# Nanobody mutants against a YwbE family protein

The target was a YwbE family protein.

Target sequence: MTITERREVRYGALVSVVTKADQGTGSLTEGIVQDILTRSYSHPRGIKVRLRDGRVGRVEKILNQNHYT

Starting nanobody, numbered sequentially along the chain: QVQLVESGGGLVQAGGSLRLSCAASGFTVSDYSVAWFRRAPGKEREFVAAIGAFNGEPYYTDSVKGRFTISRDHAKNTVSLQMNSLRPEDTAVYYCARGGRTTTSYNSGGYPYWGQGTRVTVSA

Backbone model:
């Protein structure tokens, strides 16, 4: 289930994302949201984020909204 | 060297339960994504469930949600799959696989390490 509304994604949340390299492969990357790159309130292909490890992807699932520091 | 050994398979009637276990060596189960796949006769391996490394988040294919539970035991270094309300279509060889530290895949090609499998047969 893809997360398409920006308000559902919080800085510091643990998410799983689909990176560009993993599109169509069935692979997901887990990481902590550093930046929310999608500026609009919604995006049909999912909200784009940068994870703290530098990887970029579109949020597929929010795993934990608790703040990770 | 990474090794995965499945156990707990067997013959069970529909509606019954089985608990599969995946014993890991060469790595700590809480440091990597670990998944269960299954292969029915004449079919390709399909994703069943995975447990992510970060917080132990479970992932399930739709057909097993509410019936199967994946869990891990750090002290025993195992990953388990509790299978309840079993159906004949759950009949398959079940494989344990190790993924990445941050990567989980619904496709078997995303996993470099595999066990030998354990056979589950569900009779009508």

All structures and binding outcomes here were computed, not measured.

## 1. Y59W and Y106I

Together, Y59W and Y106I in the binder were expected to lower affinity. In the parent, Y59 in CDR2 hydrogen-bonded to target E30, while Y106 in CDR3 paired backbones with target G26 and lay against L28. The mutant could not be placed reliably, and neither mutation could be blamed alone.

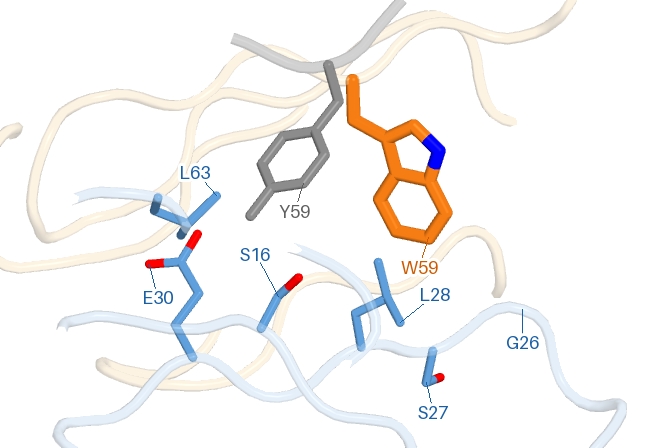
Y59W near target S16, G26, S27, L28, E30 and L63, with the old side chain gray, the new one orange and target residues blue. Each close-up shows one of several predicted models, with close polar atoms joined by dashes; a bond that most other predictions lack is treated as absent in the text.

## 2. G110R

With G110R introduced, predicted affinity rose. The CDR3 glycine had made no lasting contact, whereas arginine reached target T25 and rested against it. That added contact apparently outweighed the loss of packing between binder Y106 and target L28. This mutant became the parent.

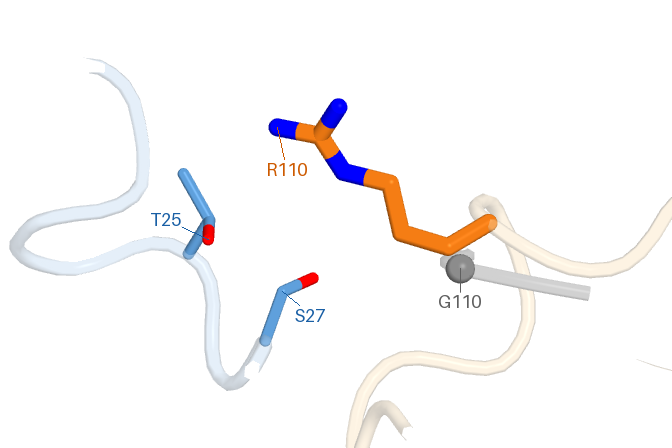
G110R beside target T25 and S27.

## 3. T104V

The binder carrying T104V outperformed the parent in modelled binding. Both residues at this CDR3 position made a main-chain hydrogen bond with target L28. The difference appeared at binder R110, which gained a salt bridge to target D22 and a hydrogen bond to S27. Valine, which favors extended backbones, may have helped settle the loop, and it was kept.

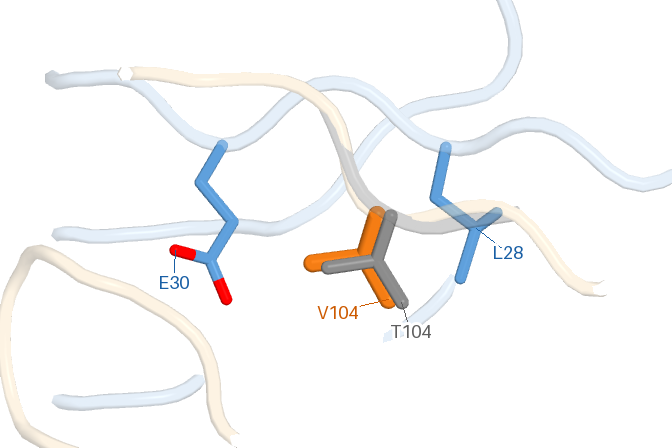
T104V beside target L28 and E30.

## 4. T102A

T102A weakened the binder's predicted grip. Alanine preserved this CDR3 residue's backbone pairing with target E30 but lost the hydrogen bond to target R55, suggesting that the threonine hydroxyl mattered. T102 stayed.

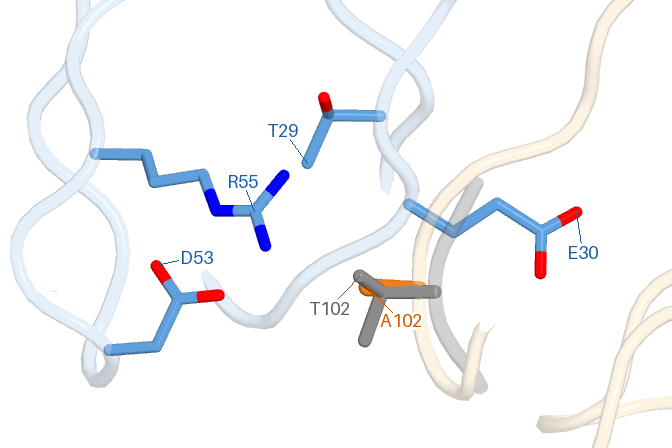
T102A among target T29, E30, D53 and R55.

## 5. Y59K

Y59K was expected to lower affinity sharply. The tyrosine had leaned on target L28 and hydrogen-bonded to E30. Lysine might in principle pair with that glutamate, but no dependable binding mode emerged. A flexible cation was probably a poor substitute for the ring and its hydroxyl, and it was dropped.

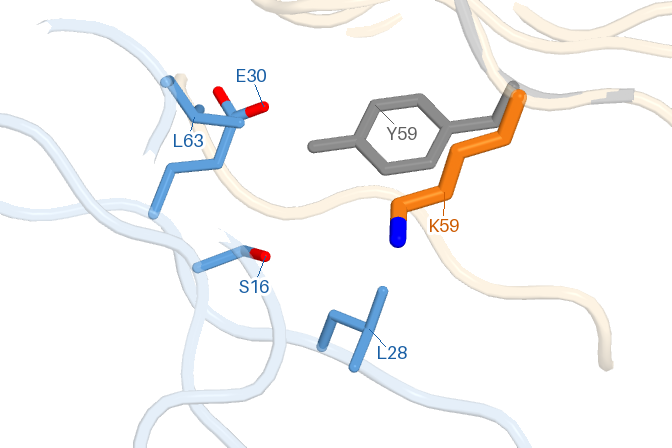
Y59K, laid onto the parent's pose, with target S16, L28, E30 and L63.

## 6. E57R

With E57R in CDR2, computed affinity fell. Glutamate had formed a salt bridge with target K61 and packed against L63. Arginine found a salt bridge to target E60, a hydrogen bond to S16 and packing against K61 and L63, but it put a positive charge beside K61. Binder R110 also lost its hydrogen bond to target S27. These costs seemingly exceeded the gains, and the parent stood.

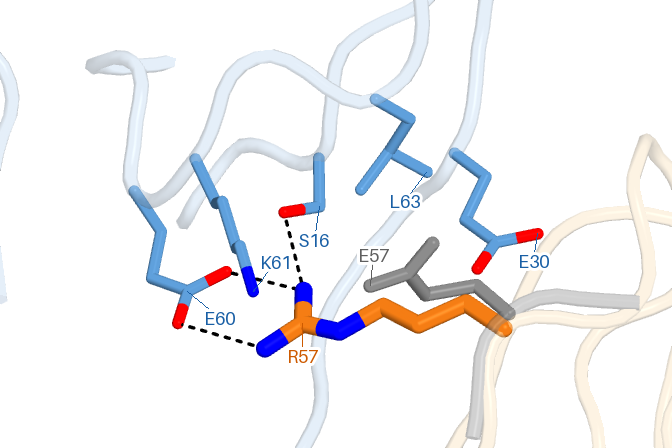
E57R among target S16, E30, E60, K61 and L63.

## 7. R110K

The R110K mutant roughly matched the parent in predicted binding. Lysine gave up the salt bridge to target D22 and the hydrogen bond to S27, only grazing T25 and S27. Those bonds were perhaps worth less than they looked. Arginine was retained.

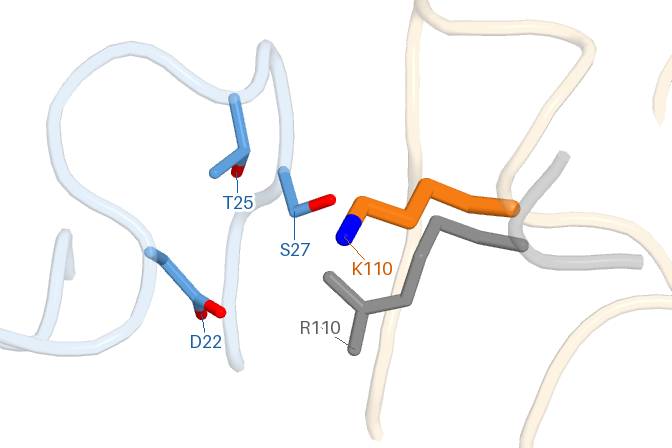
R110K near target D22, T25 and S27.

## 8. S105G

S105G made the modelled binding far weaker. This CDR3 serine had hydrogen-bonded to the backbone of target G26 and to S27, against which it also nestled. Glycine scarcely reached either, and new packing between binder V104 and target E30 did not compensate. Lost bonds and a floppier loop probably both contributed, and serine stayed.

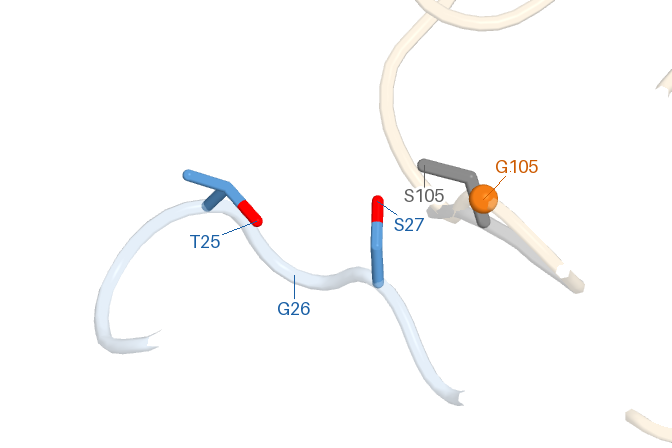
S105G beside target T25, G26 and S27.

## 9. E57Y and G109N

E57Y and G109N together were expected to raise affinity. Tyrosine traded the salt bridge with target K61 for packing against both K61 and L63, while position 109 in CDR3 made no persistent contact before or after. Binder Y59 also gained packing against target K61, and binder Y106 against target L28. This mutant alone could not divide the credit, and both mutations passed into the new parent.

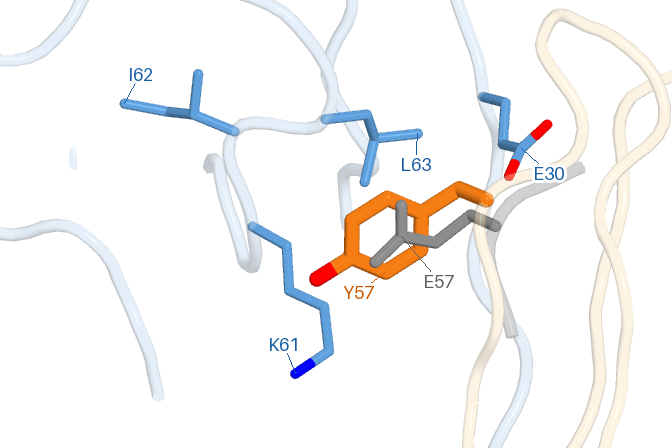
E57Y near target E30, K61, I62 and L63.

## 10. Y57E

With the reversion Y57E, predicted affinity fell. The salt bridge to target K61 returned, but binder residues 57 and 59 no longer packed against that lysine. Because N109 remained, this isolated the tyrosine's benefit: the hydrocarbon parts of target K61 and L63 apparently suited a ring better than a countercharge. Y57 was kept.

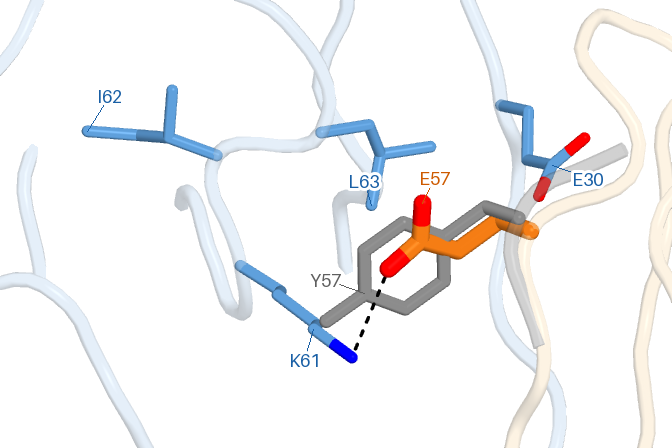
Y57E near target E30, K61, I62 and L63.

## 11. R110K

Made in the newer parent, R110K again left computed binding about level. The salt bridge to target D22 gave way to glancing contact with T25 and S27, suggesting that a nearby positive charge sufficed. The parent kept R110.

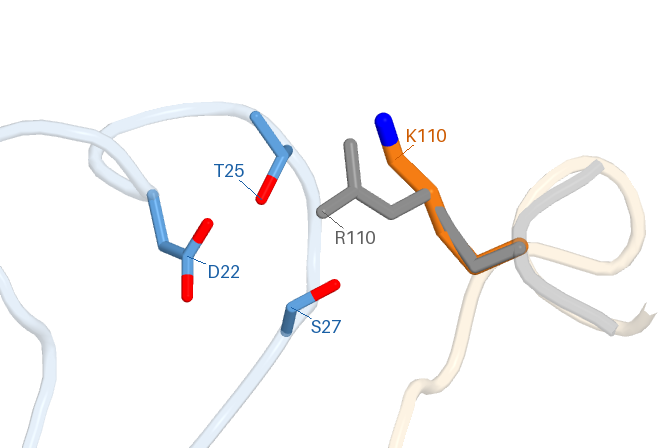
R110K with target D22, T25 and S27.

## 12. V104A

V104A loosened the binder's predicted hold. The main-chain hydrogen bond with target L28 survived, so the contacts did not explain the loss. Alanine's weaker preference for an extended backbone was one possible cause. Valine remained.

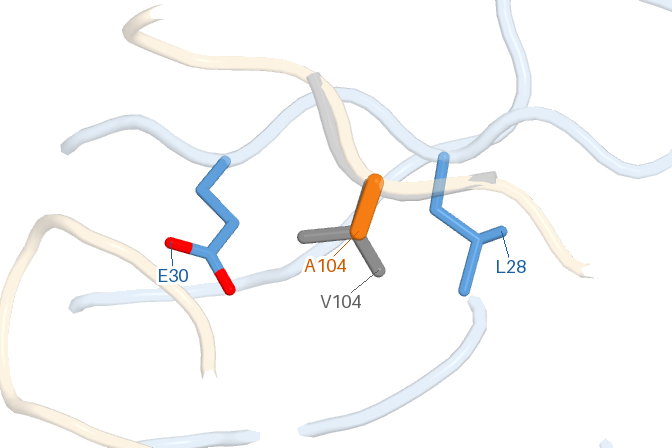
V104A beside target L28 and E30.

## 13. T102L

T102L was expected to reduce affinity. Like alanine, leucine maintained the backbone pairing with target E30 and forfeited the hydrogen bond to R55. With small and large nonpolar residues both falling short, the hydroxyl looked like the important feature, and threonine was retained.

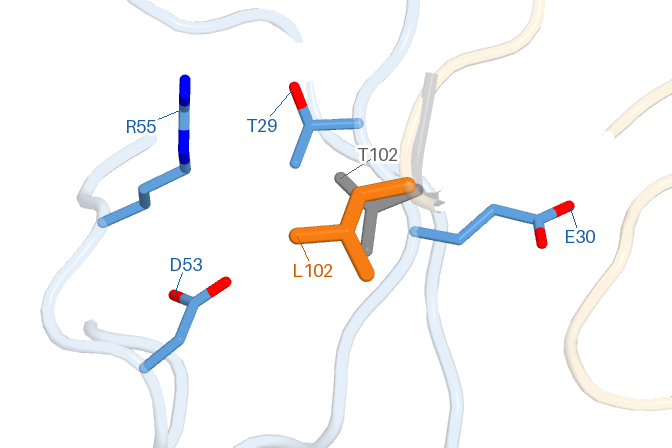
T102L among target T29, E30, D53 and R55.

## 14. R110H

With R110H in place, modelled affinity dropped. Histidine lay against target T25 and hydrogen-bonded to S27, but lacked the salt bridge to D22. Since lysine had lost that bridge without penalty, the likelier problem was that histidine is mostly uncharged at neutral pH. The parent was unchanged.

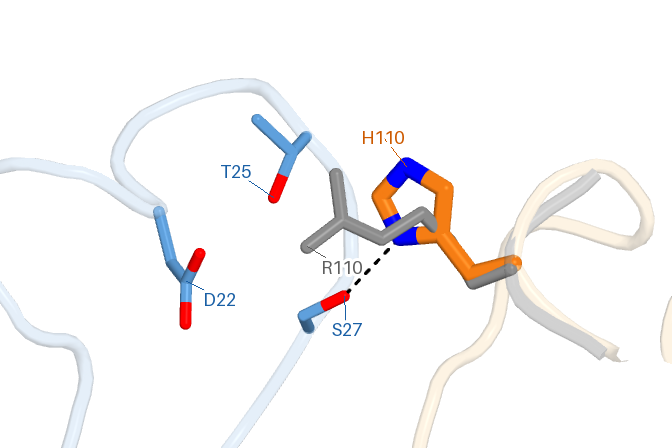
R110H near target D22, T25 and S27.

## 15. Y59F and Y106W

The binder carrying Y59F and Y106W fell far behind the parent in predicted binding. Phenylalanine lost the hydrogen bond to target E30 and the packing against L28 and K61, merely brushing L28, E30 and L63. Tryptophan held the backbone bond with target G26 and the contact with L28, but no longer packed against G26. Binder A53 gained a backbone hydrogen bond to target E30. The missing hydroxyl at position 59 was a plausible cause, though not an isolated one, and both mutations were discarded.

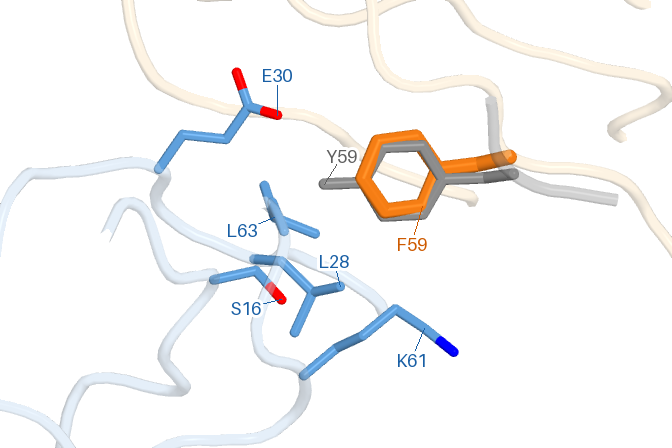
Y59F among target S16, L28, E30, K61 and L63.

## 16. A53R

A53R in CDR2 weakened computed binding. Alanine had only skimmed target E30. The mutant made a backbone hydrogen bond to it, but binder Y59 lost its packing against target L28. The bulky arginine may have disturbed the seating of CDR2, and it was not kept.

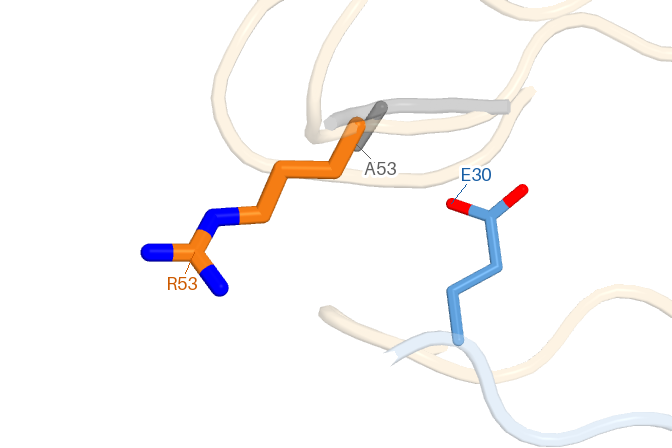
A53R beside target E30.

## 17. G52Y

G52Y was expected to cut affinity severely. This CDR2 glycine had sat just within reach of target E30, and with tyrosine there the binder had no reliable placement. Most likely the ring had no room, and glycine stayed.

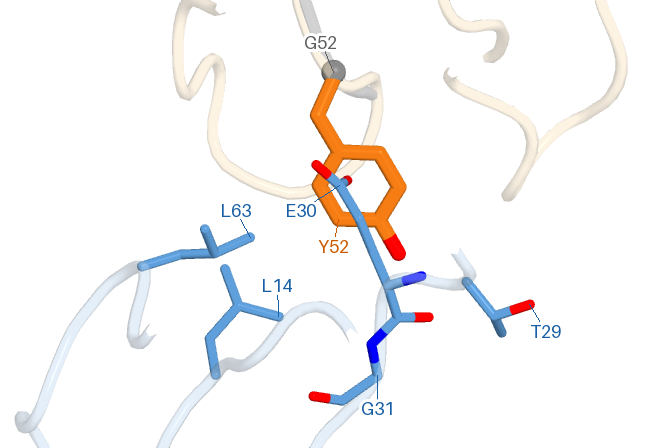
G52Y, laid onto the parent's pose, with target L14, T29, E30, G31 and L63.

## 18. T103V

With T103V in CDR3, predicted affinity held steady. Threonine had made only light contact with target S27, L28 and T29, and valine did the same while also grazing R55. This hydroxyl seemed dispensable, but the mutation was not carried forward.

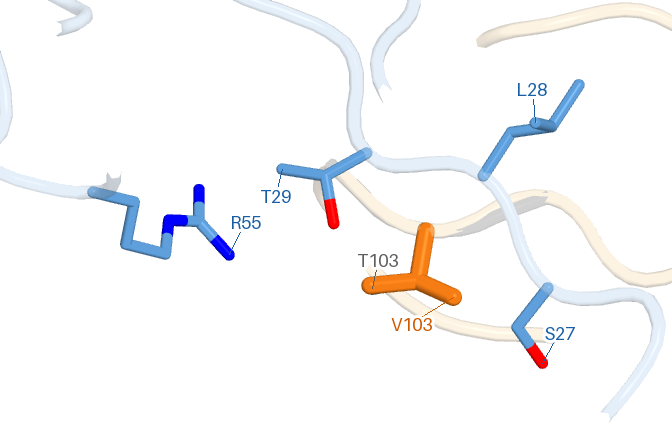
T103V near target S27, L28, T29 and R55.

## The final design and what the target favors

The best design was mutant 9, which carried E57Y, T104V, G109N and G110R and was predicted to bind far better than the start, through a confidently modelled interface.

Final sequence: QVQLVESGGGLVQAGGSLRLSCAASGFTVSDYSVAWFRRAPGKEREFVAAIGAFNGYPYYTDSVKGRFTISRDHAKNTVSLQMNSLRPEDTAVYYCARGGRTTVSYNSNRYPYWGQGTRVTVSA

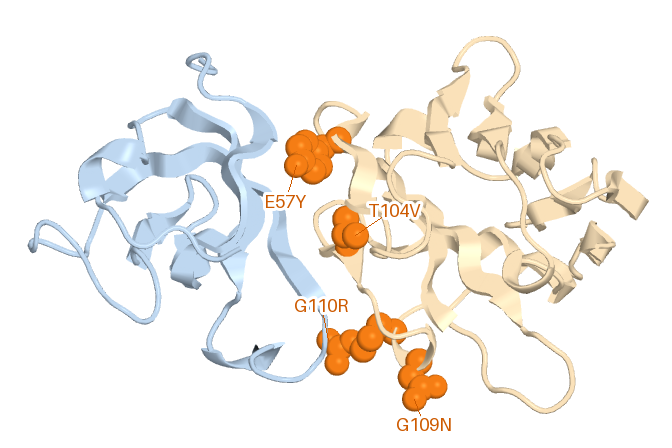
The final complex, with the target pale blue, the binder pale orange and the side chains that differ from the start as orange spheres.

The predictions favored a CDR3 whose backbone paired with target E30, L28 and G26 through binder positions 102, 104 and 106. Along it they preferred threonine at 102 to bond with target R55, valine at 104, and serine at 105 to bond with target G26 and S27. Binder Y106 covered target G26 and L28, though it was never mutated alone. Position 110 did best with a long, positively charged side chain, either arginine or lysine, near target D22 and T25. Position 103 tolerated valine, and any benefit of N109 remained unproven.

In CDR2, the predictions favored tyrosine at 57 against target K61 and L63, and tyrosine at 59 to cover target L28 and hydrogen-bond to E30. Binder F54 and N55 both lay against target L14, with F54 also reaching target I32, but neither was varied. The changes to avoid, by these predictions, were charged residues at 57, lysine at 59, bulky residues at 52 or 53, loss of the hydroxyl at 102 or 105, alanine at 104, glycine or histidine at 110, and replacing Y59 and Y106 together.